Substitutions in a minibinder against dihydrofolate reductase

The target, dihydrofolate reductase: MLSIIVAMAANRVIGKENDLPWHLPADFKYFKAKTVGKPCVMARKTFESLGGALKNRPNIVLTRDESYRAEGAIVVHTIEDALKQAEIHRGDAEEVMILGGATFYEAILPQVDRMYITLIHEEFDGDTRFPEFDPNDWVEVWREDHEPDEKNKHQYSFTLLERR

The starting binder, a helical miniprotein of 71 residues: MKKYDIDDVFDLFKDLYEDFKSTKKGRKKSKLRRARRLKNKFLFDIAAFSEDGKVDEETLKEYLELFKKIV

The predicted pose of the binder on its target:
């Protein structure tokens, strides 16, 4: 099973200047809960914006740069090899997690079975957006709505979409 | 062992990064990029090591010292 995990604004912004335009501690905790113990596949720019390899989960980094080396990660140069390496390192995990960025989301989306989407219910300025997708191809099977609180200053929802 | 709410730890590293941005070093693009990546790395590491939404004082001190040393 191949899954996307992403946090996006109301205008589908997912990044600005290689960072998130919001601070949402609840999403950091949610991200950990959904990715620990699962193969995580990401483009080089995403790997670098995370600050390096994520602990307690296999890291697979996609780049066209054949000389690129990443401590704590498996470097691959095609999507086919990325998915092959993810399957090799899957173990007992129920799914492989796609972490982005935008170009990789767009390329892989036709093969994805599930999407973990955190919706931040505000518009943000940004330079990177999640690709458009046909909502008729997807069923929202789970949703959890959250109001702002002392540490999370935005209204947000955790959602899970499954392909029809 | 003293334990800290992970949300307070997240705010601490966000604040350390924002403080760095206002310094002369933080105005250099390459230094700012390094500090941002280090902040993100530490937030993800701390989340991975946390239990029940709490972070050990020893873990927090280790990452805090490392942030100050590298930045």

The site on the target has a hydrophobic patch formed by Pro25, Phe28, Phe31, Leu50 and Leu54. Around it lie polar and charged residues, including Asp19, His23, Lys29, Lys32, Glu48, Lys55, Asn56, Arg57 and Lys151. The binder meets this surface with its first and second helices.

All structures and changes in binding described here are computed, and none has been checked by measurement. Each design is made from, and compared with, the best one so far, called the incumbent, which is initially the starting binder.

Problem 1. Binder Ile6, in the first helix, only grazes target Lys29. What does I6K do?

Solution. The design ranks lower and is set aside. No reliable bound structure emerges, so repulsion between the new lysine and target Lys29 is only a possible explanation.

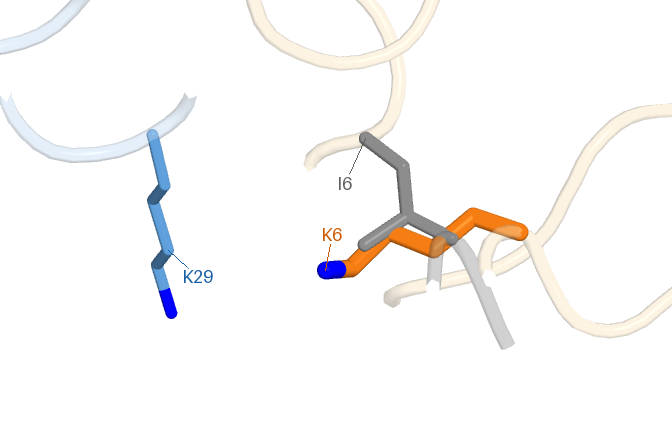
I6K beside target Lys29, with the old side chain in gray, the new one in orange and target residues in blue. Only one of the repeated predictions is pictured each time, with dashes for its possible hydrogen bonds; the text goes by what most predictions agree on, which may be fewer bonds.

Problem 2. Binder Asp8, also in the first helix, forms a salt bridge with target Lys151. How does D8E fare?

Solution. It is predicted to bind more weakly and is dropped. Glutamate keeps the charge and adds a methylene group, but the modelled complex is too uncertain to show why that should matter here.

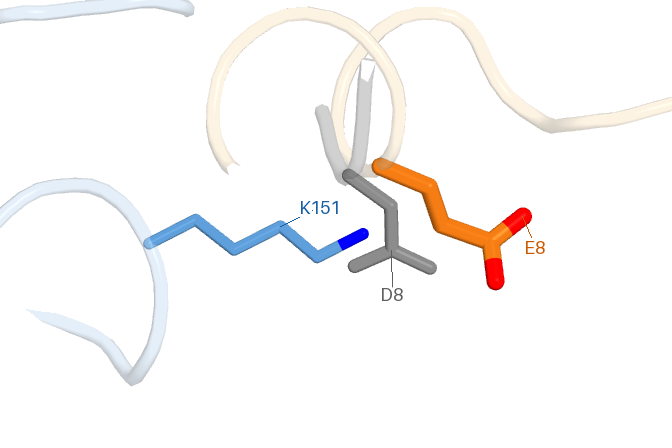
D8E with target Lys151.

Problem 3. In the second helix, binder Lys41 makes a backbone-to-backbone hydrogen bond with target Leu50, rests against Gly51 and lies near the like charge of Lys55. What follows from K41W?

Solution. Predicted affinity is about the same, so the incumbent stays. Tryptophan keeps the Leu50 and Gly51 contacts, reaches target Gly52 and hydrogen bonds to the backbone of Ala53. Other contacts form nearby, while binder Phe44 loses target Leu54, so gains and losses may cancel.

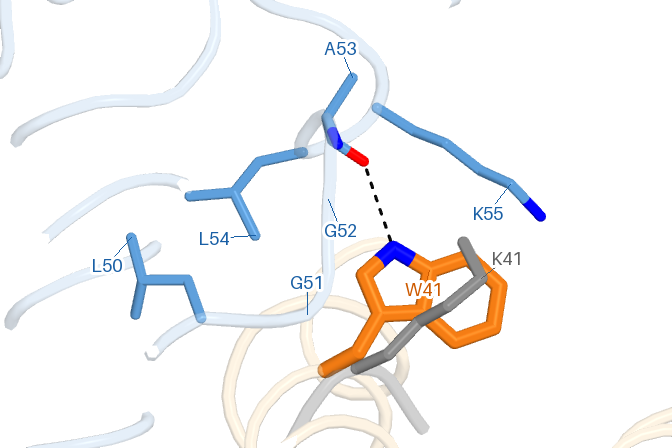
K41W along the target stretch from Leu50 to Lys55.

Problem 4. Binder Lys39, in the second helix, has a salt bridge to target Asp19. What is the effect of K39I?

Solution. The substitution is computed to be unfavorable and is discarded. The binder cannot be placed with confidence, but isoleucine plausibly leaves the target's carboxylate without a charged partner.

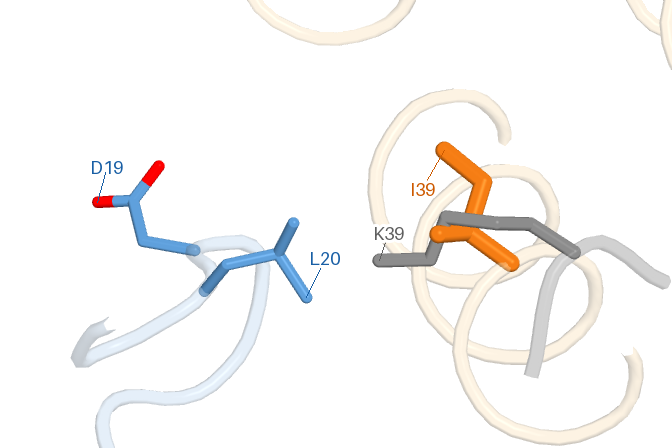
K39I near target Asp19 and Leu20.

Problem 5. Binder Ala48, late in the second helix, makes only glancing contact with target Lys32, Lys55, Asn56 and Arg57. How does A48T compare?

Solution. This design is predicted to bind far more tightly and becomes the incumbent. Threonine fits against target Lys55 and Asn56 and hydrogen bonds to Arg57. Its small, branched, hydroxyl-bearing side chain probably fills space that alanine leaves open while supplying a polar partner. Neighboring contacts shift too: binder Ala47 meets target Phe28, and hydrogen bonds from the binder's backbone to target Lys32 disappear.

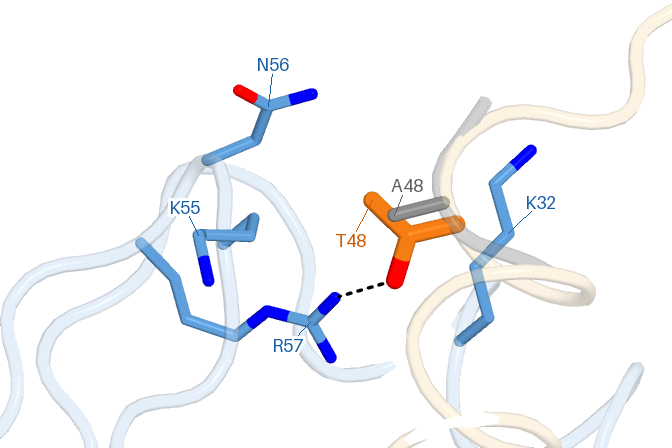
A48T among target Lys32, Lys55, Asn56 and Arg57.

Problem 6. In the first helix, binder Phe10 lies against target Pro25, Phe28 and Lys29, and binder Lys14 against target His23. What happens with F10M and K14Y together?

Solution. Predicted affinity is lower, and neither is kept. Methionine retains only target Pro25, while tyrosine touches His23 and Pro25. Farther off, binder Asn40 loses its contacts with target Asp19 and Leu50. The pair may disturb how the helices sit, but neither substitution can be blamed individually.

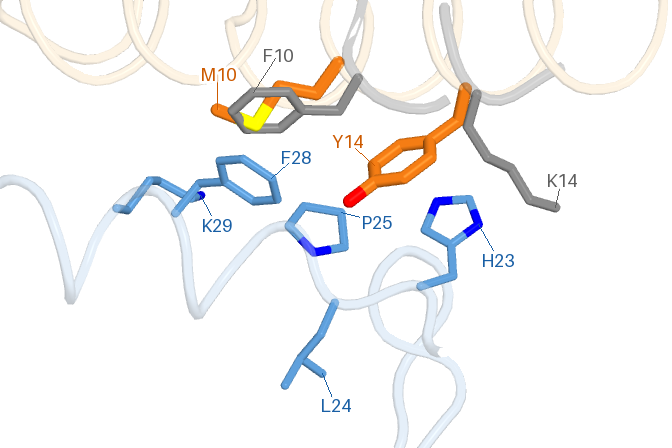
F10M and K14Y with target His23, Pro25, Phe28 and Lys29.

Problem 7. Binder Asp45, in the second helix, sits in light contact with target Lys55. Where does D45F rank?

Solution. It ranks far lower and is rejected. There is no dependable model of the complex to inspect. A bulky aromatic ring may be a poor replacement for a small acid beside this positively charged target loop.

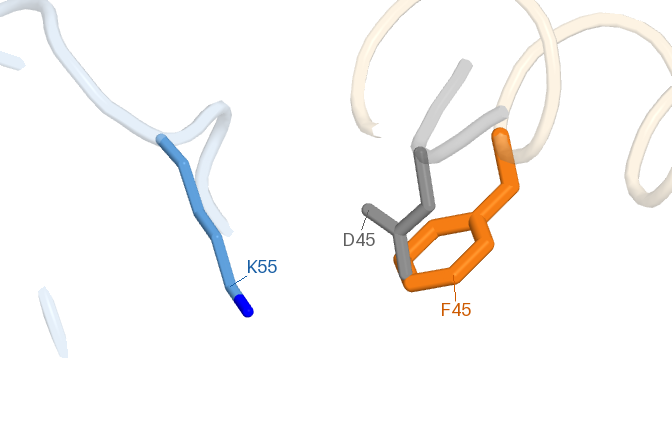
D45F beside target Lys55.

Problem 8. From the second helix, binder Phe44 nestles among target Phe28, Phe31, Leu50 and Leu54. What comes of F44Y?

Solution. The design is predicted to bind better, and F44Y joins A48T in the incumbent. Tyrosine touches the same target residues, preserving the aromatic fit in the hydrophobic patch. The contacts do not explain what its hydroxyl adds.

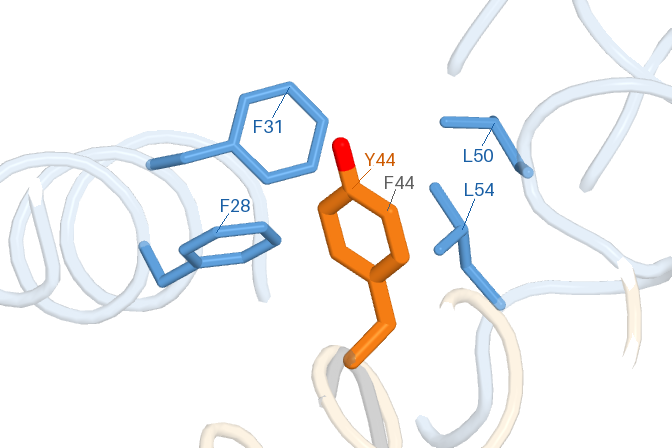
F44Y among target Phe28, Phe31, Leu50 and Leu54.

Problem 9. Binder Asn40, in the second helix, hydrogen bonds to target Asp19 and the Ser49 backbone and touches Leu50. Binder Lys41 still lies by target Leu50, Gly51 and Lys55. How do N40T and K41L fare together?

Solution. The pair is computed to be unfavorable and is not adopted. Threonine keeps only the Leu50 contact, while leucine keeps the backbone bond and covers target Gly51 and Gly52. Salt bridges from binder Arg37 to target Glu48 and from binder Lys39 to target Asp19 also vanish. The thinner polar network is a likely cause, though the substitutions are not tested separately.

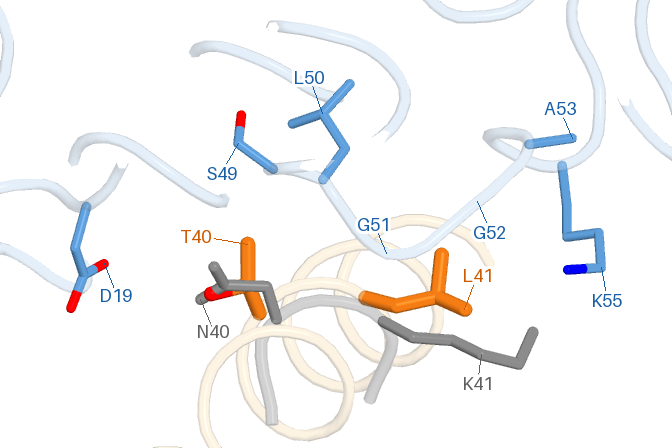
N40T and K41L with target Asp19, Ser49, Leu50, Gly51, Gly52 and Lys55.

Problem 10. Binder Arg36, in the second helix, leans on target Asn18 and Asp19 and hydrogen bonds to the Asn18 backbone. What does R36M change?

Solution. The ranking is essentially unchanged, and arginine stays. Methionine lies against target Asn18, Asp19 and Ser49 without the hydrogen bond, suggesting that a long, flexible side chain can serve here without a charge.

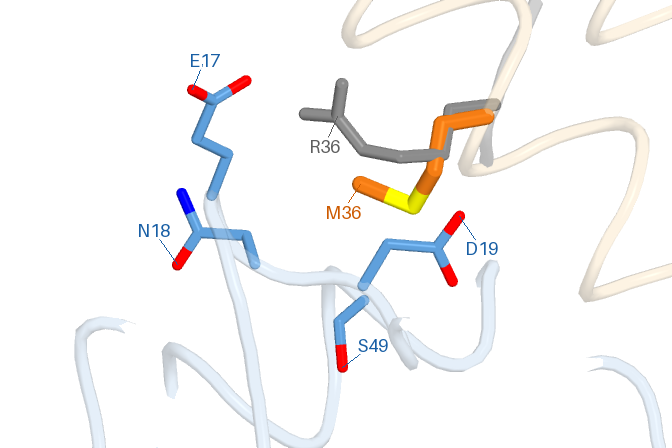
R36M near target Glu17, Asn18, Asp19 and Ser49.

Problem 11. Binder Asp7, in the first helix, forms a salt bridge with target Lys29 and touches Lys151. What is the result of D7I?

Solution. Predicted affinity is far lower, so aspartate remains. Isoleucine contacts target Pro25 and Lys151 but cannot form the salt bridge, and binder Lys39 and Asn40 lose their polar links to target Asp19. A position flanked by target lysines probably needs a negative charge more than a hydrophobic surface.

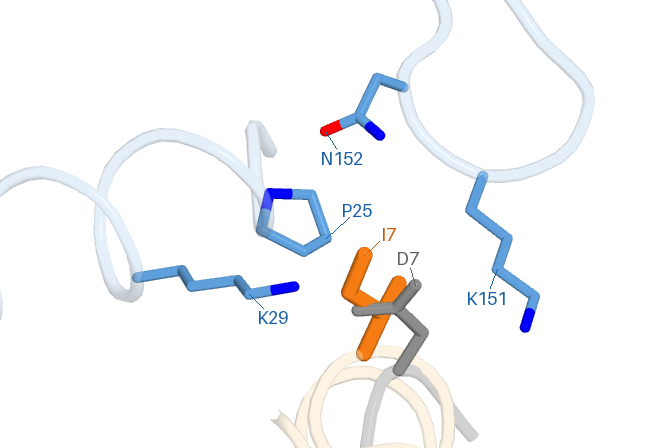
D7I with target Pro25, Lys29 and Lys151.

Problem 12. At the end of the second helix, binder Ala47 touches target Phe28, and binder Phe49 touches target Lys55 and Asn56. What do A47P and F49L do together?

Solution. The design ranks higher, and both substitutions enter the incumbent. Proline contacts target Phe28, Lys29 and Lys32, while leucine keeps Lys55. Binder Ile6 now rests on target Lys29, and binder Asp45 trades its salt bridge with target Lys55 for simple packing. Proline often disrupts a helix but may be tolerated so near the end. Its broader contact could explain the gain, although credit belongs to the pair.

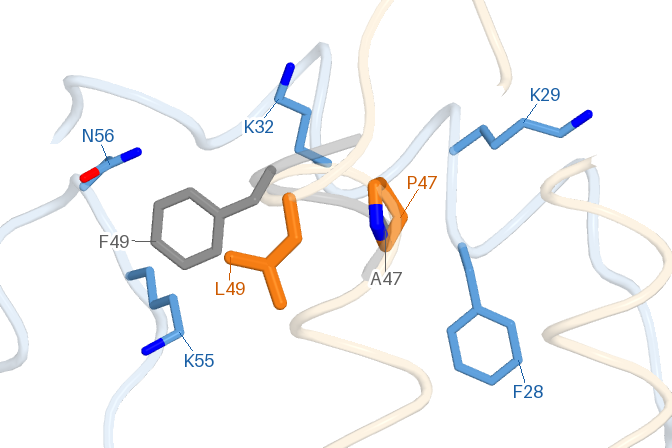
A47P and F49L with target Phe28, Lys29, Lys32, Lys55 and Asn56.

Problem 13. Binder Glu65, in the third helix, has no persistent contact with the target. How does the charge reversal E65K compare?

Solution. It ranks about level with the incumbent and is not kept. Lysine also stays clear of the target, which probably explains the result, although binder Thr48 loses its packing against target Lys55.

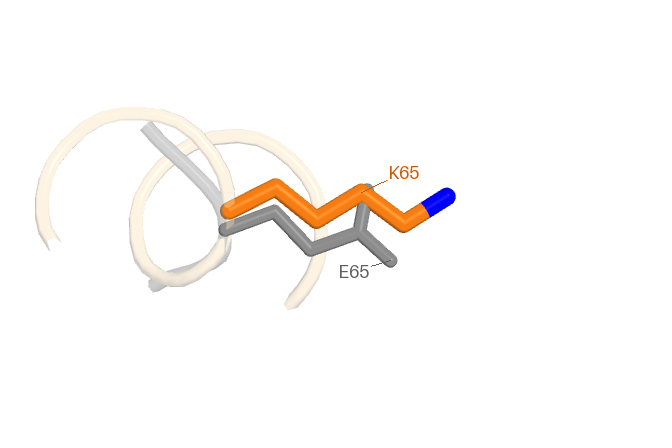
E65K, with no target residue near enough to draw.

Problem 14. Binder Thr59, in the third helix, likewise has no lasting partner on the target. What follows from T59I?

Solution. Predicted binding is much the same, and the incumbent stands. Isoleucine gains no stable contact, presumably because this position lies outside the interface.

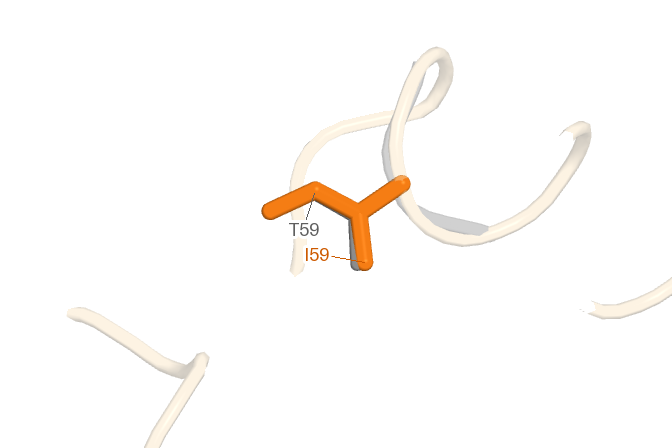
T59I, with no target residue within drawing range.

Problem 15. Binder Asp8 still pairs with target Lys151. What does D8E do now that the incumbent carries F44Y, A47P, A48T and F49L?

Solution. It is computed to be roughly neutral and is not carried forward. Glutamate preserves the salt bridge. Since the same substitution ranks lower in the starting binder, its effect seems to depend on the rest of the interface.

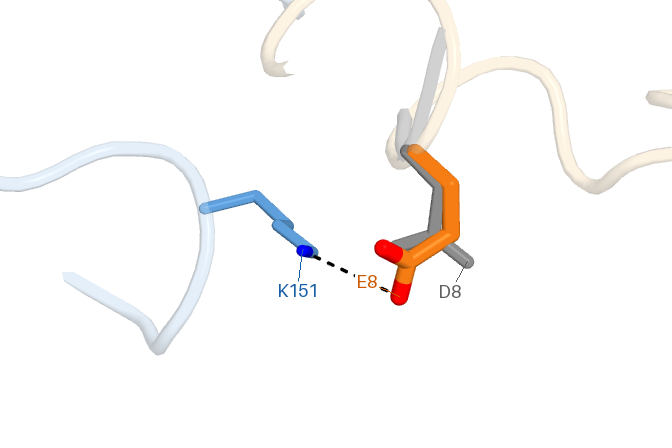
D8E in the incumbent, beside target Lys151.

Problem 16. Binder Phe10 continues to cover target Pro25, Phe28 and Lys29. How does F10L fare?

Solution. The design is predicted to bind about as well, and phenylalanine is retained. Leucine touches only target Pro25, just as methionine does in Problem 6. The ring's wider contacts therefore appear dispensable here, and their loss may not be what lowers that earlier design.

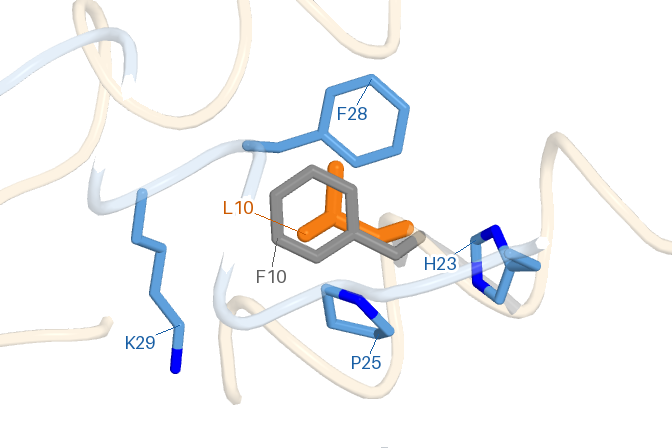
F10L with target His23, Pro25, Phe28 and Lys29.

Problem 17. Binder Tyr17, in the first helix, brushes target Asp19, and binder Asp45 rests against target Lys55. What happens with Y17L and D45Y?

Solution. The design is predicted to bind far worse and is discarded. Both new residues keep the old contacts, so these do not explain the drop. Elsewhere, binder Ile6 loses target Lys29, and binder Arg36 moves from target Asn18 toward Glu17 and Asp19. Taken with D45F, the result suggests that aromatic rings suit position 45 poorly, though Y17L may contribute.

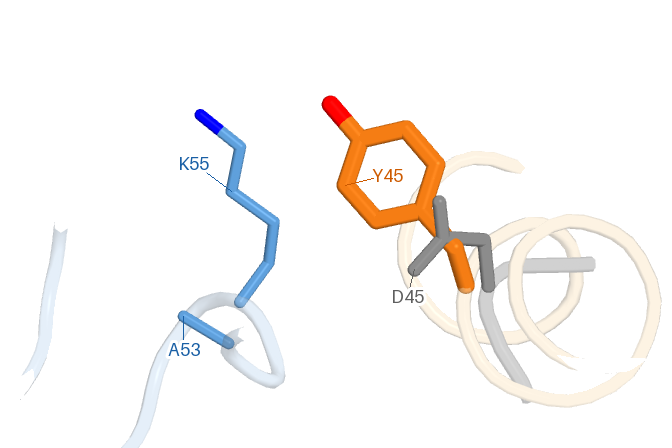
Y17L and D45Y, with target Ala53 and Lys55.

The best design overall carries F44Y, A47P, A48T and F49L. It ranks far higher than the starting binder, and its interface is modelled with confidence.

Its sequence: MKKYDIDDVFDLFKDLYEDFKSTKKGRKKSKLRRARRLKNKFLYDIPTLSEDGKVDEETLKEYLELFKKIV

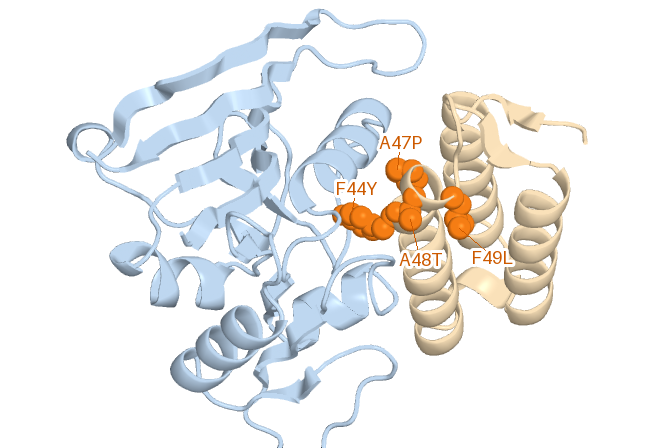
The final complex, with the target in pale blue, the binder in pale orange and the side chains from F44Y, A47P, A48T and F49L as orange spheres.

Against this target, the predictions favor a close fit along the end of the binder's second helix. Position 48 gives the clearest gain, with a small, polar threonine that hydrogen bonds to target Arg57. At position 44, tyrosine is preferred to phenylalanine against target Phe28, Phe31, Leu50 and Leu54. Proline at 47 and leucine at 49 are favored as a pair.

Around that center, the predictions favor complementary charges and hydrogen bonds: an acid at binder position 7 for target Lys29, lysine at 39 for target Asp19 and, less certainly, asparagine at 40 for target Asp19 and Ser49. Aspartate is the safer acid at position 8. Binder positions 10, 36, 41, 59 and 65 each tolerate the single substitution tried, without predicted benefit. The changes to avoid are hydrophobic replacements for the charges at 7 and 39, lysine at 6 beside target Lys29, and an aromatic ring at 45 beside target Lys55.